# Nanobody variants against a type 11 methyltransferase

Target, a type 11 methyltransferase from Alphaproteobacteria: MRLDVTEFRAFYDSPLGAVTRRLLRRRLREMWPDLHGLTLLGLGYATPFLRPFRDSETRVIALMPGPQGVTRWPRRGPAAVALSEETLLPLADGSVDRILLLHELELATDLRPLLREIWRVLAPEGRILAVVPNRRGIWARLDITPFGAGQPFSLGQIEQTLRGAMFEPRRSLPALYLPPTRRRFLLRTAPFWERLGSRWSKGFAGVWLVEASKSLYALTPPGERASARIPLKNKVLVPSARRSDPASETARRGG

Starting nanobody: QVQLQESGGGLVQAGGSLRLSCAASGFIIFTYLIGWYRQAPGKEREFVAAISSGGRTKYADSVKGRFTISRDNAKNTVYLQMNSLKPEDTAVYYCAAINQRNVPEPKYWGQGTQVTVSS

Predicted starting complex, target first:
Amino acid sequence: MRLDVTEFRAFYDSPLGAVTRRLLRRRLREMWPDLHGLTLLGLGYATPFLRPFRDSETRVIALMPGPQGVTRWPRRGPAAVALSEETLLPLADGSVDRILLLHELELATDLRPLLREIWRVLAPEGRILAVVPNRRGIWARLDITPFGAGQPFSLGQIEQTLRGAMFEPRRSLPALYLPPTRRRFLLRTAPFWERLGSRWSKGFAGVWLVEASKSLYALTPPGERASARIPLKNKVLVPSARRSDPASETARRGG
Amino acid sequence: QVQLQESGGGLVQAGGSLRLSCAASGFIIFTYLIGWYRQAPGKEREFVAAISSGGRTKYADSVKGRFTISRDNAKNTVYLQMNSLKPEDTAVYYCAAINQRNVPEPKYWGQGTQVTVSS
């Protein structure tokens, strides 16, 4: 089930969405404190998180998938967003230094072609940063936020998925410990929940932030045949038959 | 008939230079990401340098500043200029072509060329 762009905008304009944006922007800044001289691409619904990186020395591009739709961004001035087919990005090979993925991987129709296209456009020294709902977290289990849509990941699942697509996970952070609530006075407790959650570890985090680089090392010496990893679908796809979709998403990808 | 051929290896004294070439025949190199890898006796193969179809590069930390990768699409060839060579650089050097638009595996490997750096 894919959300419409207006549903994403409505969430991030709400009081809960504004707190969520603030909390995640802080963690994103911790992972990527400075992108001077770099090109940053946002995929999915990433625009609420691209604004802090916009400056005169960082090129920022946003691409939104066709089924989601597109809304103007920035709201004033020249638009820096476009619709794009997620498996056919309108970008040259190796042209992007940083790719931020929000509301993208868990909502993708087919994760393998998407990740292959992301690999294509990413520079050899480039990094991606994926924000995905935590399968064990309450945000992924409830339908009151966009983080409850799509197929959530455990940390192991997202890392294995990335390795299977020739990315190398570098580091990960859990984030978003605030329970999702519409009550404004409870939103003031967000700093407490974030401190408490970071001490109690990852089991209750709403999302995982995972940074990965493009993998360029050889896995097989000369003279040996590459294994099923090269057709990758068997070794890298952990989530096959457990794509929970009432229509057809159940467990088609055993691990 | 499709192959990558490395050349330019040999024996050199520490502090010297060599230039390796990786020439493609039977396919066109300019749409591939080309990587150089090396394997010393008794060690696993390690990444050395890569160059994308657009000319962007990456180097292993151990060679950064000493090695330069470049490509000449008109000659269907990629070069690895190796300066300030150390005995630790002694290895068989391989080039590989990785299709950036399809499955994430090296599609072609070269046979390798020996580089030996004496102290």

The site on the target consisted mostly of loops, including Asp93 to Asp97, Pro124 and Glu125, and a largely nonpolar stretch beginning at Leu216, together with a helix bearing Arg116, Trp119 and Arg120. The binder's CDR3 lay against the helix, its CDR2 against target Pro124, and its framework against target Leu216. Residues are numbered sequentially along each chain, not by an antibody scheme.

All structures and binding effects were computed, not measured. Each trial made a substitution in the best design so far, called the parent.

## CDR3 and the surface around the target helix

Trial 1 made Glu105Tyr in CDR3, where the glutamate had no lasting contact with the target. For this binder, the substitution was predicted to help binding, and it was carried forward. The tyrosine rested against target Met166 and Pro221. In the shifted pose, binder Arg56 reached target Ser95, binder Gln100 hydrogen-bonded to the backbone of target Arg120, and binder Lys58 was no longer near the like charge of target Arg170. An aromatic ring probably suited the nonpolar methionine and proline better than a carboxylate did.

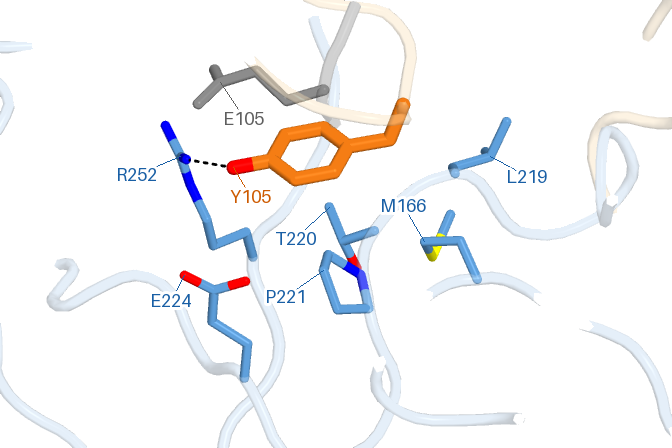
Glu105Tyr, with the old side chain in gray overlaid on the new pose, the new one in orange, and target residues including Met166 and Pro221 in blue. Here and below, any dashes link polar atoms that lie close in one sampled model; the text goes by what most predictions agree on, which may be fewer bonds.

Trial 2 made Gln100Gly. The glutamine had lain against target Asp93 and Trp119 and hydrogen-bonded to the Arg120 backbone. Following the substitution, the complex showed greatly impaired predicted binding. The binder could not be placed reliably, but losing the side chain presumably removed an anchor and loosened the loop.

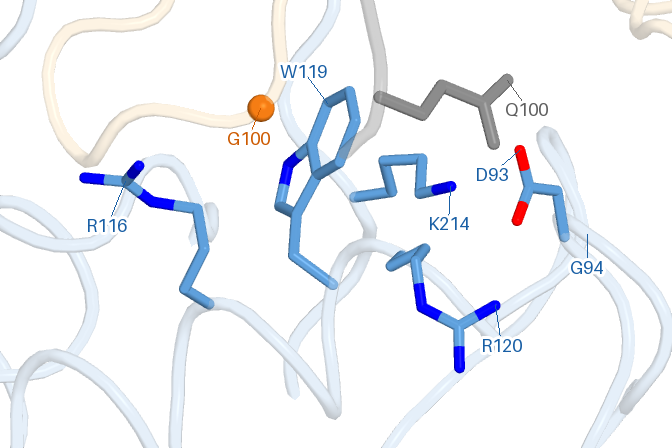
Gln100Gly overlaid on the parent's pose, near target Asp93, Trp119 and Arg120.

Trial 3 replaced the same glutamine, with the same contacts, through Gln100Ile. Given this change, the model expected sharply diminished binding. Isoleucine touched target Asp93, Trp119 and Arg120 in a shifted pose, but the hydrogen bond was gone. Branched, nonpolar bulk was apparently a poor substitute for an amide in such charged surroundings.

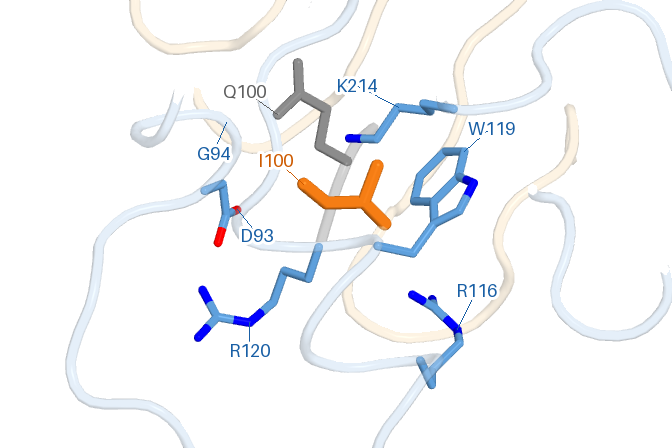
Gln100Ile beside target Asp93, Trp119 and Arg120.

Trial 4 made Asn102Asp, at a residue whose backbone hydrogen-bonded to target Arg116. The substitution helped this binder's predicted binding and joined the parent. The pose moved while the backbone bond persisted, so the contacts did not explain the gain. A negative charge near the arginines of the target helix may have been favorable.

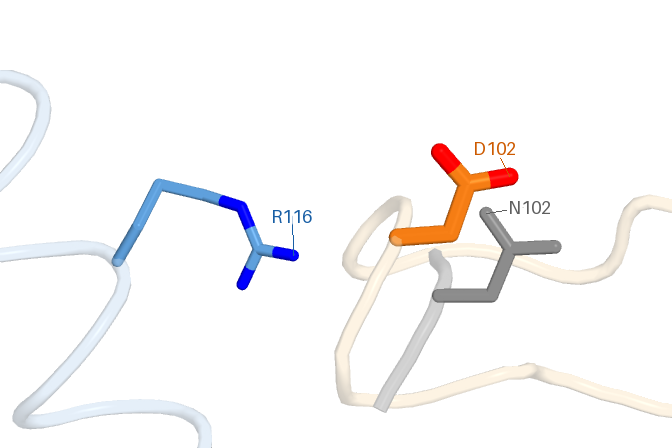
Asn102Asp beside target Arg116.

Trial 5 made Pro104Ala. The proline had nestled against target Arg116, Trp119 and Met166. After the change, modelled binding was severely impaired, and no dependable pose emerged. Alanine offers less nonpolar surface and lacks the ring that restrains the backbone, and either loss could have mattered.

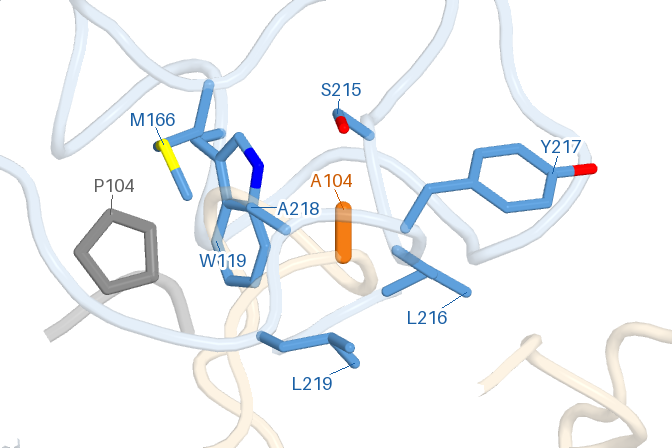
Pro104Ala overlaid on the parent's pose, near target Trp119, Met166 and Leu216.

Trial 6 made Pro106Val, where the proline had touched target Leu219. With valine there, the model expected diminished binding. Valine kept that contact, but the interface rearranged. Binder Ile98 moved from target Trp119 to Leu219, binder Pro104 lost target Arg116, and binder Leu33 replaced Arg56 against target Pro124. The proline's likely contribution was to hold CDR3 in shape.

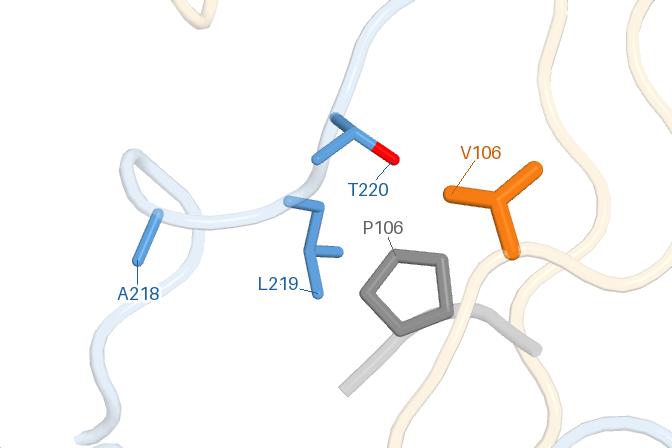
Pro106Val beside target Ala218, Leu219 and Thr220.

Trial 7 made Pro104Met, again replacing the proline that met target Arg116, Trp119 and Met166. For this binder, the substitution was predicted to hinder binding greatly. Methionine reached the same target residues as well as Ala165, but the binder adopted a different pose. Since both a smaller and a longer side chain fared badly, proline's compact, rigid shape was probably what counted.

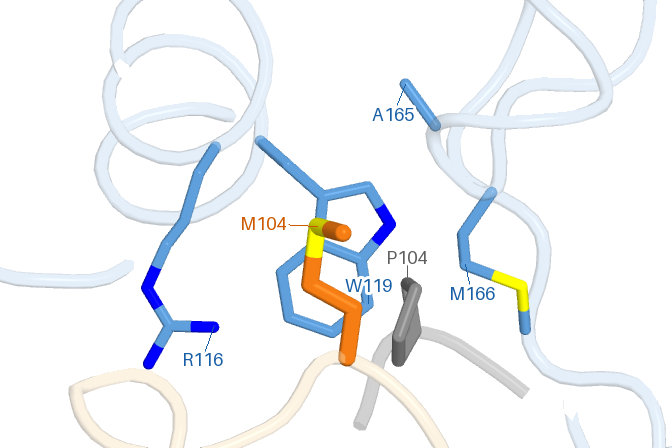
Pro104Met among target Arg116, Trp119, Ala165 and Met166.

## CDR2 and the flanks of CDR3

Trial 8 made Tyr59Thr in CDR2, where the tyrosine only grazed target Glu125. Following the substitution, the complex showed essentially unchanged predicted binding, and the parent was retained. The pose shifted, and threonine was just as marginal a partner for Glu125, suggesting that the ring contributed little.

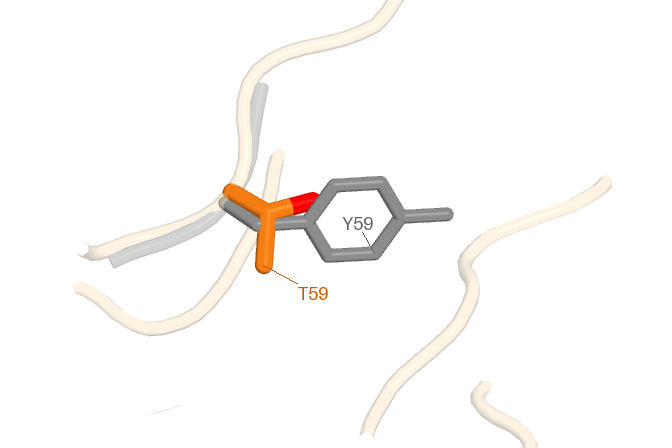
Tyr59Thr, with no target residue near enough to be drawn.

Trial 9 made Ile98Arg near the start of CDR3, where isoleucine leaned on target Trp119. Given this substitution, the model expected weaker binding. In a shifted pose, arginine instead lay against target Leu216 and hydrogen-bonded to its backbone. The new bond probably did not repay the loss of the tryptophan contact and the cost of placing a charge among nonpolar groups.

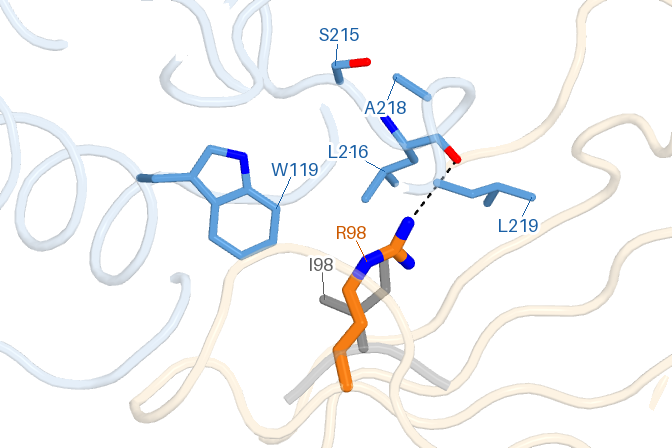
Ile98Arg near target Trp119, Leu216 and Leu219.

Trial 10 made Gln100Asn in CDR3. In this parent, the glutamine touched target Asp93 and Trp119, and its backbone hydrogen-bonded to target Arg116. The substitution strongly hindered predicted binding. Asparagine kept only the backbone bond, and as the pose moved, binder Arg101 also lost its packing against target Asp93. Taken with glycine and isoleucine, this suggested that the position needed both glutamine's reach and its polar tip.

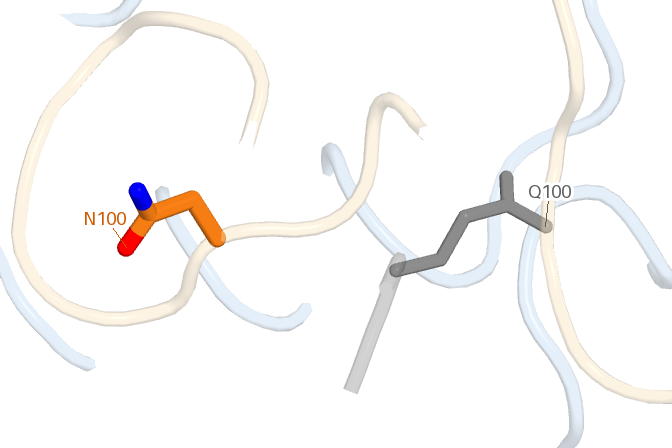
Gln100Asn, with the parent overlaid on the new pose and no target residue near enough to be drawn.

Trial 11 made Ala50Leu in CDR2, where alanine made only glancing contact with target Leu216. Following the change, the complex showed impaired binding in the model. Leucine reached target Pro124 and Leu216, and binder Leu33 gained target Trp119. The added contacts did not account for the decline, though the extra bulk may have pushed the binder into a less favorable position.

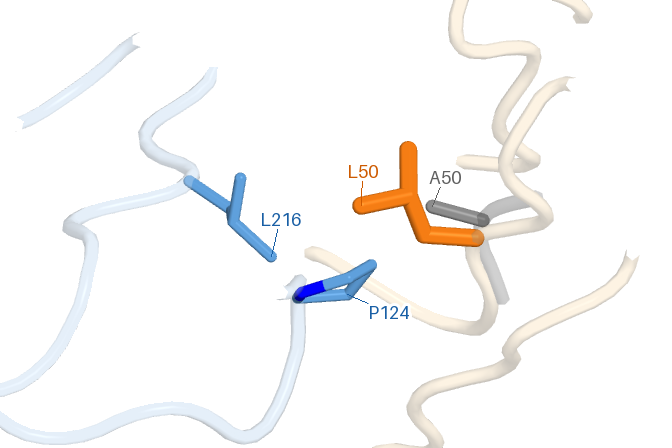
Ala50Leu beside target Pro124 and Leu216.

Trial 12 made Ile98Trp, replacing the CDR3 isoleucine that rested on target Trp119. Given tryptophan here, the model expected far weaker binding. There was no trustworthy pose to inspect, but the large ring may not have fitted. Both replacements tried at this position were bigger than isoleucine, consistent with limited room.

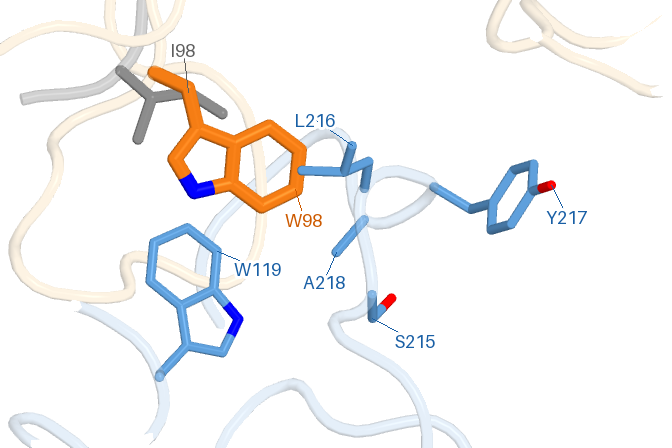
Ile98Trp overlaid on the parent's pose, near target Trp119, Leu216 and Tyr217.

Trial 13 made Lys58Ser in CDR2. The lysine had stretched along target Pro124, Glu125 and Leu216. For this binder, the substitution was computed to hinder binding. Serine kept Pro124 and Glu125 in a shifted pose but lost Leu216. Lysine's long carbon chain probably supplied useful packing, and its charge may have complemented the target glutamate.

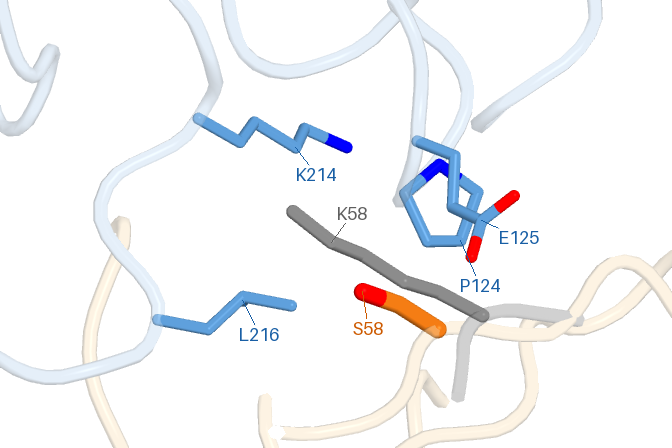
Lys58Ser near target Pro124, Glu125, Lys214 and Leu216.

Trial 14 made Tyr108Gly at the end of CDR3, where the tyrosine had no persistent partner on the target. After the substitution, predicted binding was severely impaired, and the binder's placement became uncertain. Target contacts did not explain this. The tyrosine may have braced CDR3 from within the nanobody, whereas glycine would leave the loop's base flexible.

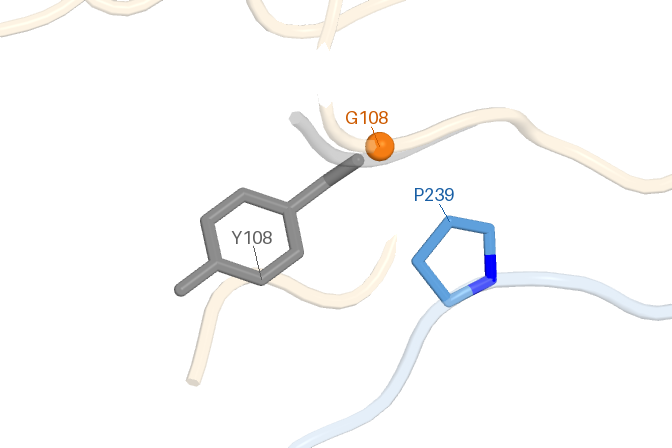
Tyr108Gly overlaid on the parent's pose, with target Pro239.

## The CDRs at the rim of the interface

Trial 15 made Ile28Ser in CDR1, at a residue that did not consistently touch the target. Given this change, the model expected roughly unaltered binding, and the substitution was not kept. Serine likewise found no stable partner. The shifted pose added hydrogen bonds from the backbones of binder Asn99 and Val103 to target Arg116, with no evident net benefit.

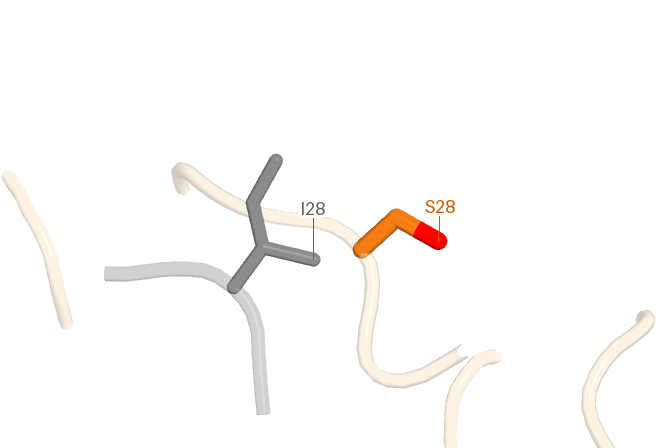
Ile28Ser, with no target residue near enough to be drawn.

Trial 16 made Ser53Tyr in CDR2, where the parent's serine just brushed target Asp93. For this binder, the substitution was predicted to hinder binding severely. No pose could be assigned with confidence, so crowding of the target's Asp93 loop by the much larger ring was only a possible explanation.

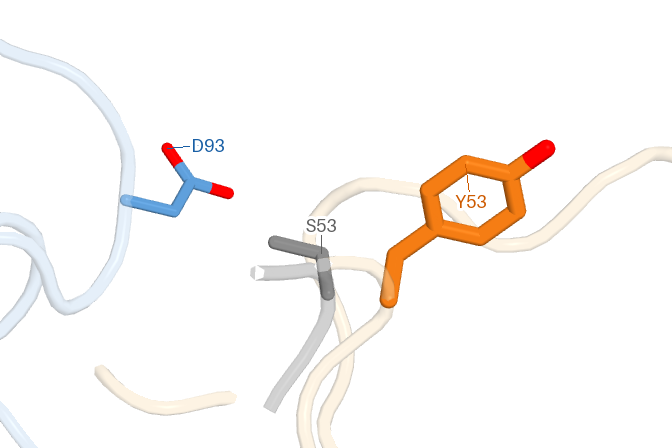
Ser53Tyr overlaid on the parent's pose, beside target Asp93.

Trial 17 made Val103Ser in CDR3, where valine lightly touched target Arg116. Following the substitution, the complex showed improved predicted binding, and the variant became the parent. Serine also only skimmed Arg116, but the pose adjusted. Binder Leu33 met target Leu216, binder Tyr105 met target Ala218, and the backbone of binder Tyr59 hydrogen-bonded to target Glu125. In exchange, binder Ile98 and Arg101 lost their packing against target Trp119 and Asp93, respectively, and binder Asp102 lost its backbone bond to target Arg116. A small polar residue may have suited this lightly engaged position and let the loop settle differently.

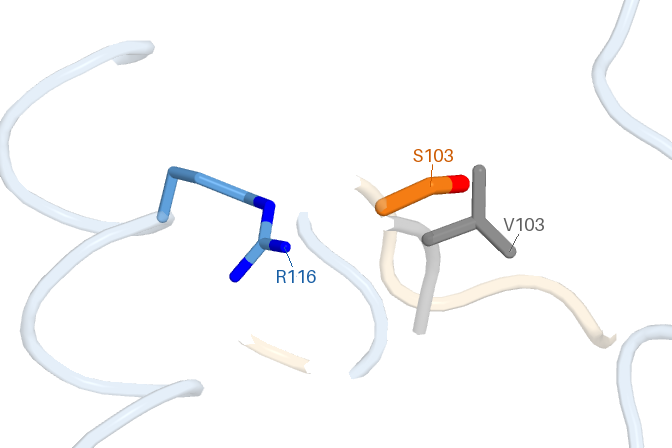
Val103Ser beside target Arg116.

## The whole interface

The best design carried Asn102Asp + Val103Ser + Glu105Tyr. Its predicted binding was far better than that of the start, although the modelled interface was only moderately certain.

Its sequence: QVQLQESGGGLVQAGGSLRLSCAASGFIIFTYLIGWYRQAPGKEREFVAAISSGGRTKYADSVKGRFTISRDNAKNTVYLQMNSLKPEDTAVYYCAAINQRDSPYPKYWGQGTQVTVSS

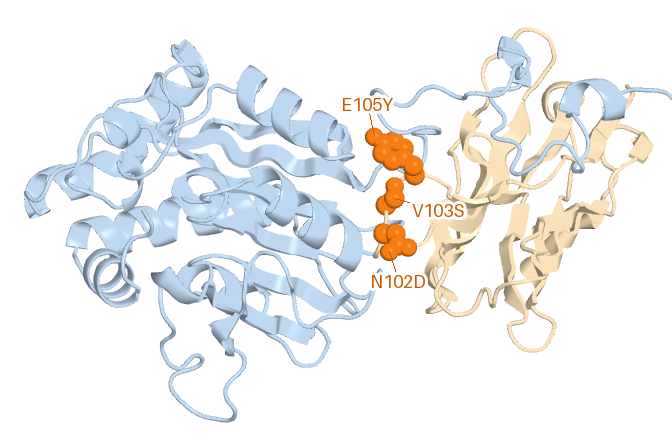
The whole complex, with the target in pale blue, the binder in pale orange, and the side chains of Asn102Asp + Val103Ser + Glu105Tyr as orange spheres.

## What this target wants from a binder

The predictions favored an interface centered on CDR3. Binder position 100 called for glutamine's long, polar side chain against target Asp93 and Trp119, and in the best design it also hydrogen-bonded to target Lys214. Binder position 104 called for proline against target Arg116, Trp119 and Met166, and position 105 favored tyrosine's ring over target Met166 and Pro221. Aspartate at binder 102 and serine at 103 were preferred near target Arg116, as was proline at binder 106 against target Leu219.

Around this core, binder Tyr37, Arg45, Phe47 and Trp109 covered the target's Leu216 to Leu219 stretch, and binder Arg56 and Arg101 formed salt bridges with target Asp97 and Asp93, respectively, though none of these residues was varied. Beside target Pro124 and Glu125, the model preferred a long lysine to serine at binder 58.

The predictions argued against bulkier side chains at binder positions 50, 53 and 98, shortening Gln100, replacing Pro104 or Pro106, and reducing Tyr108 to glycine. Positions 28 and 59 tolerated the small polar residues tried. Added contacts alone were a poor guide, and preserving the shape of CDR3 appeared to matter at least as much.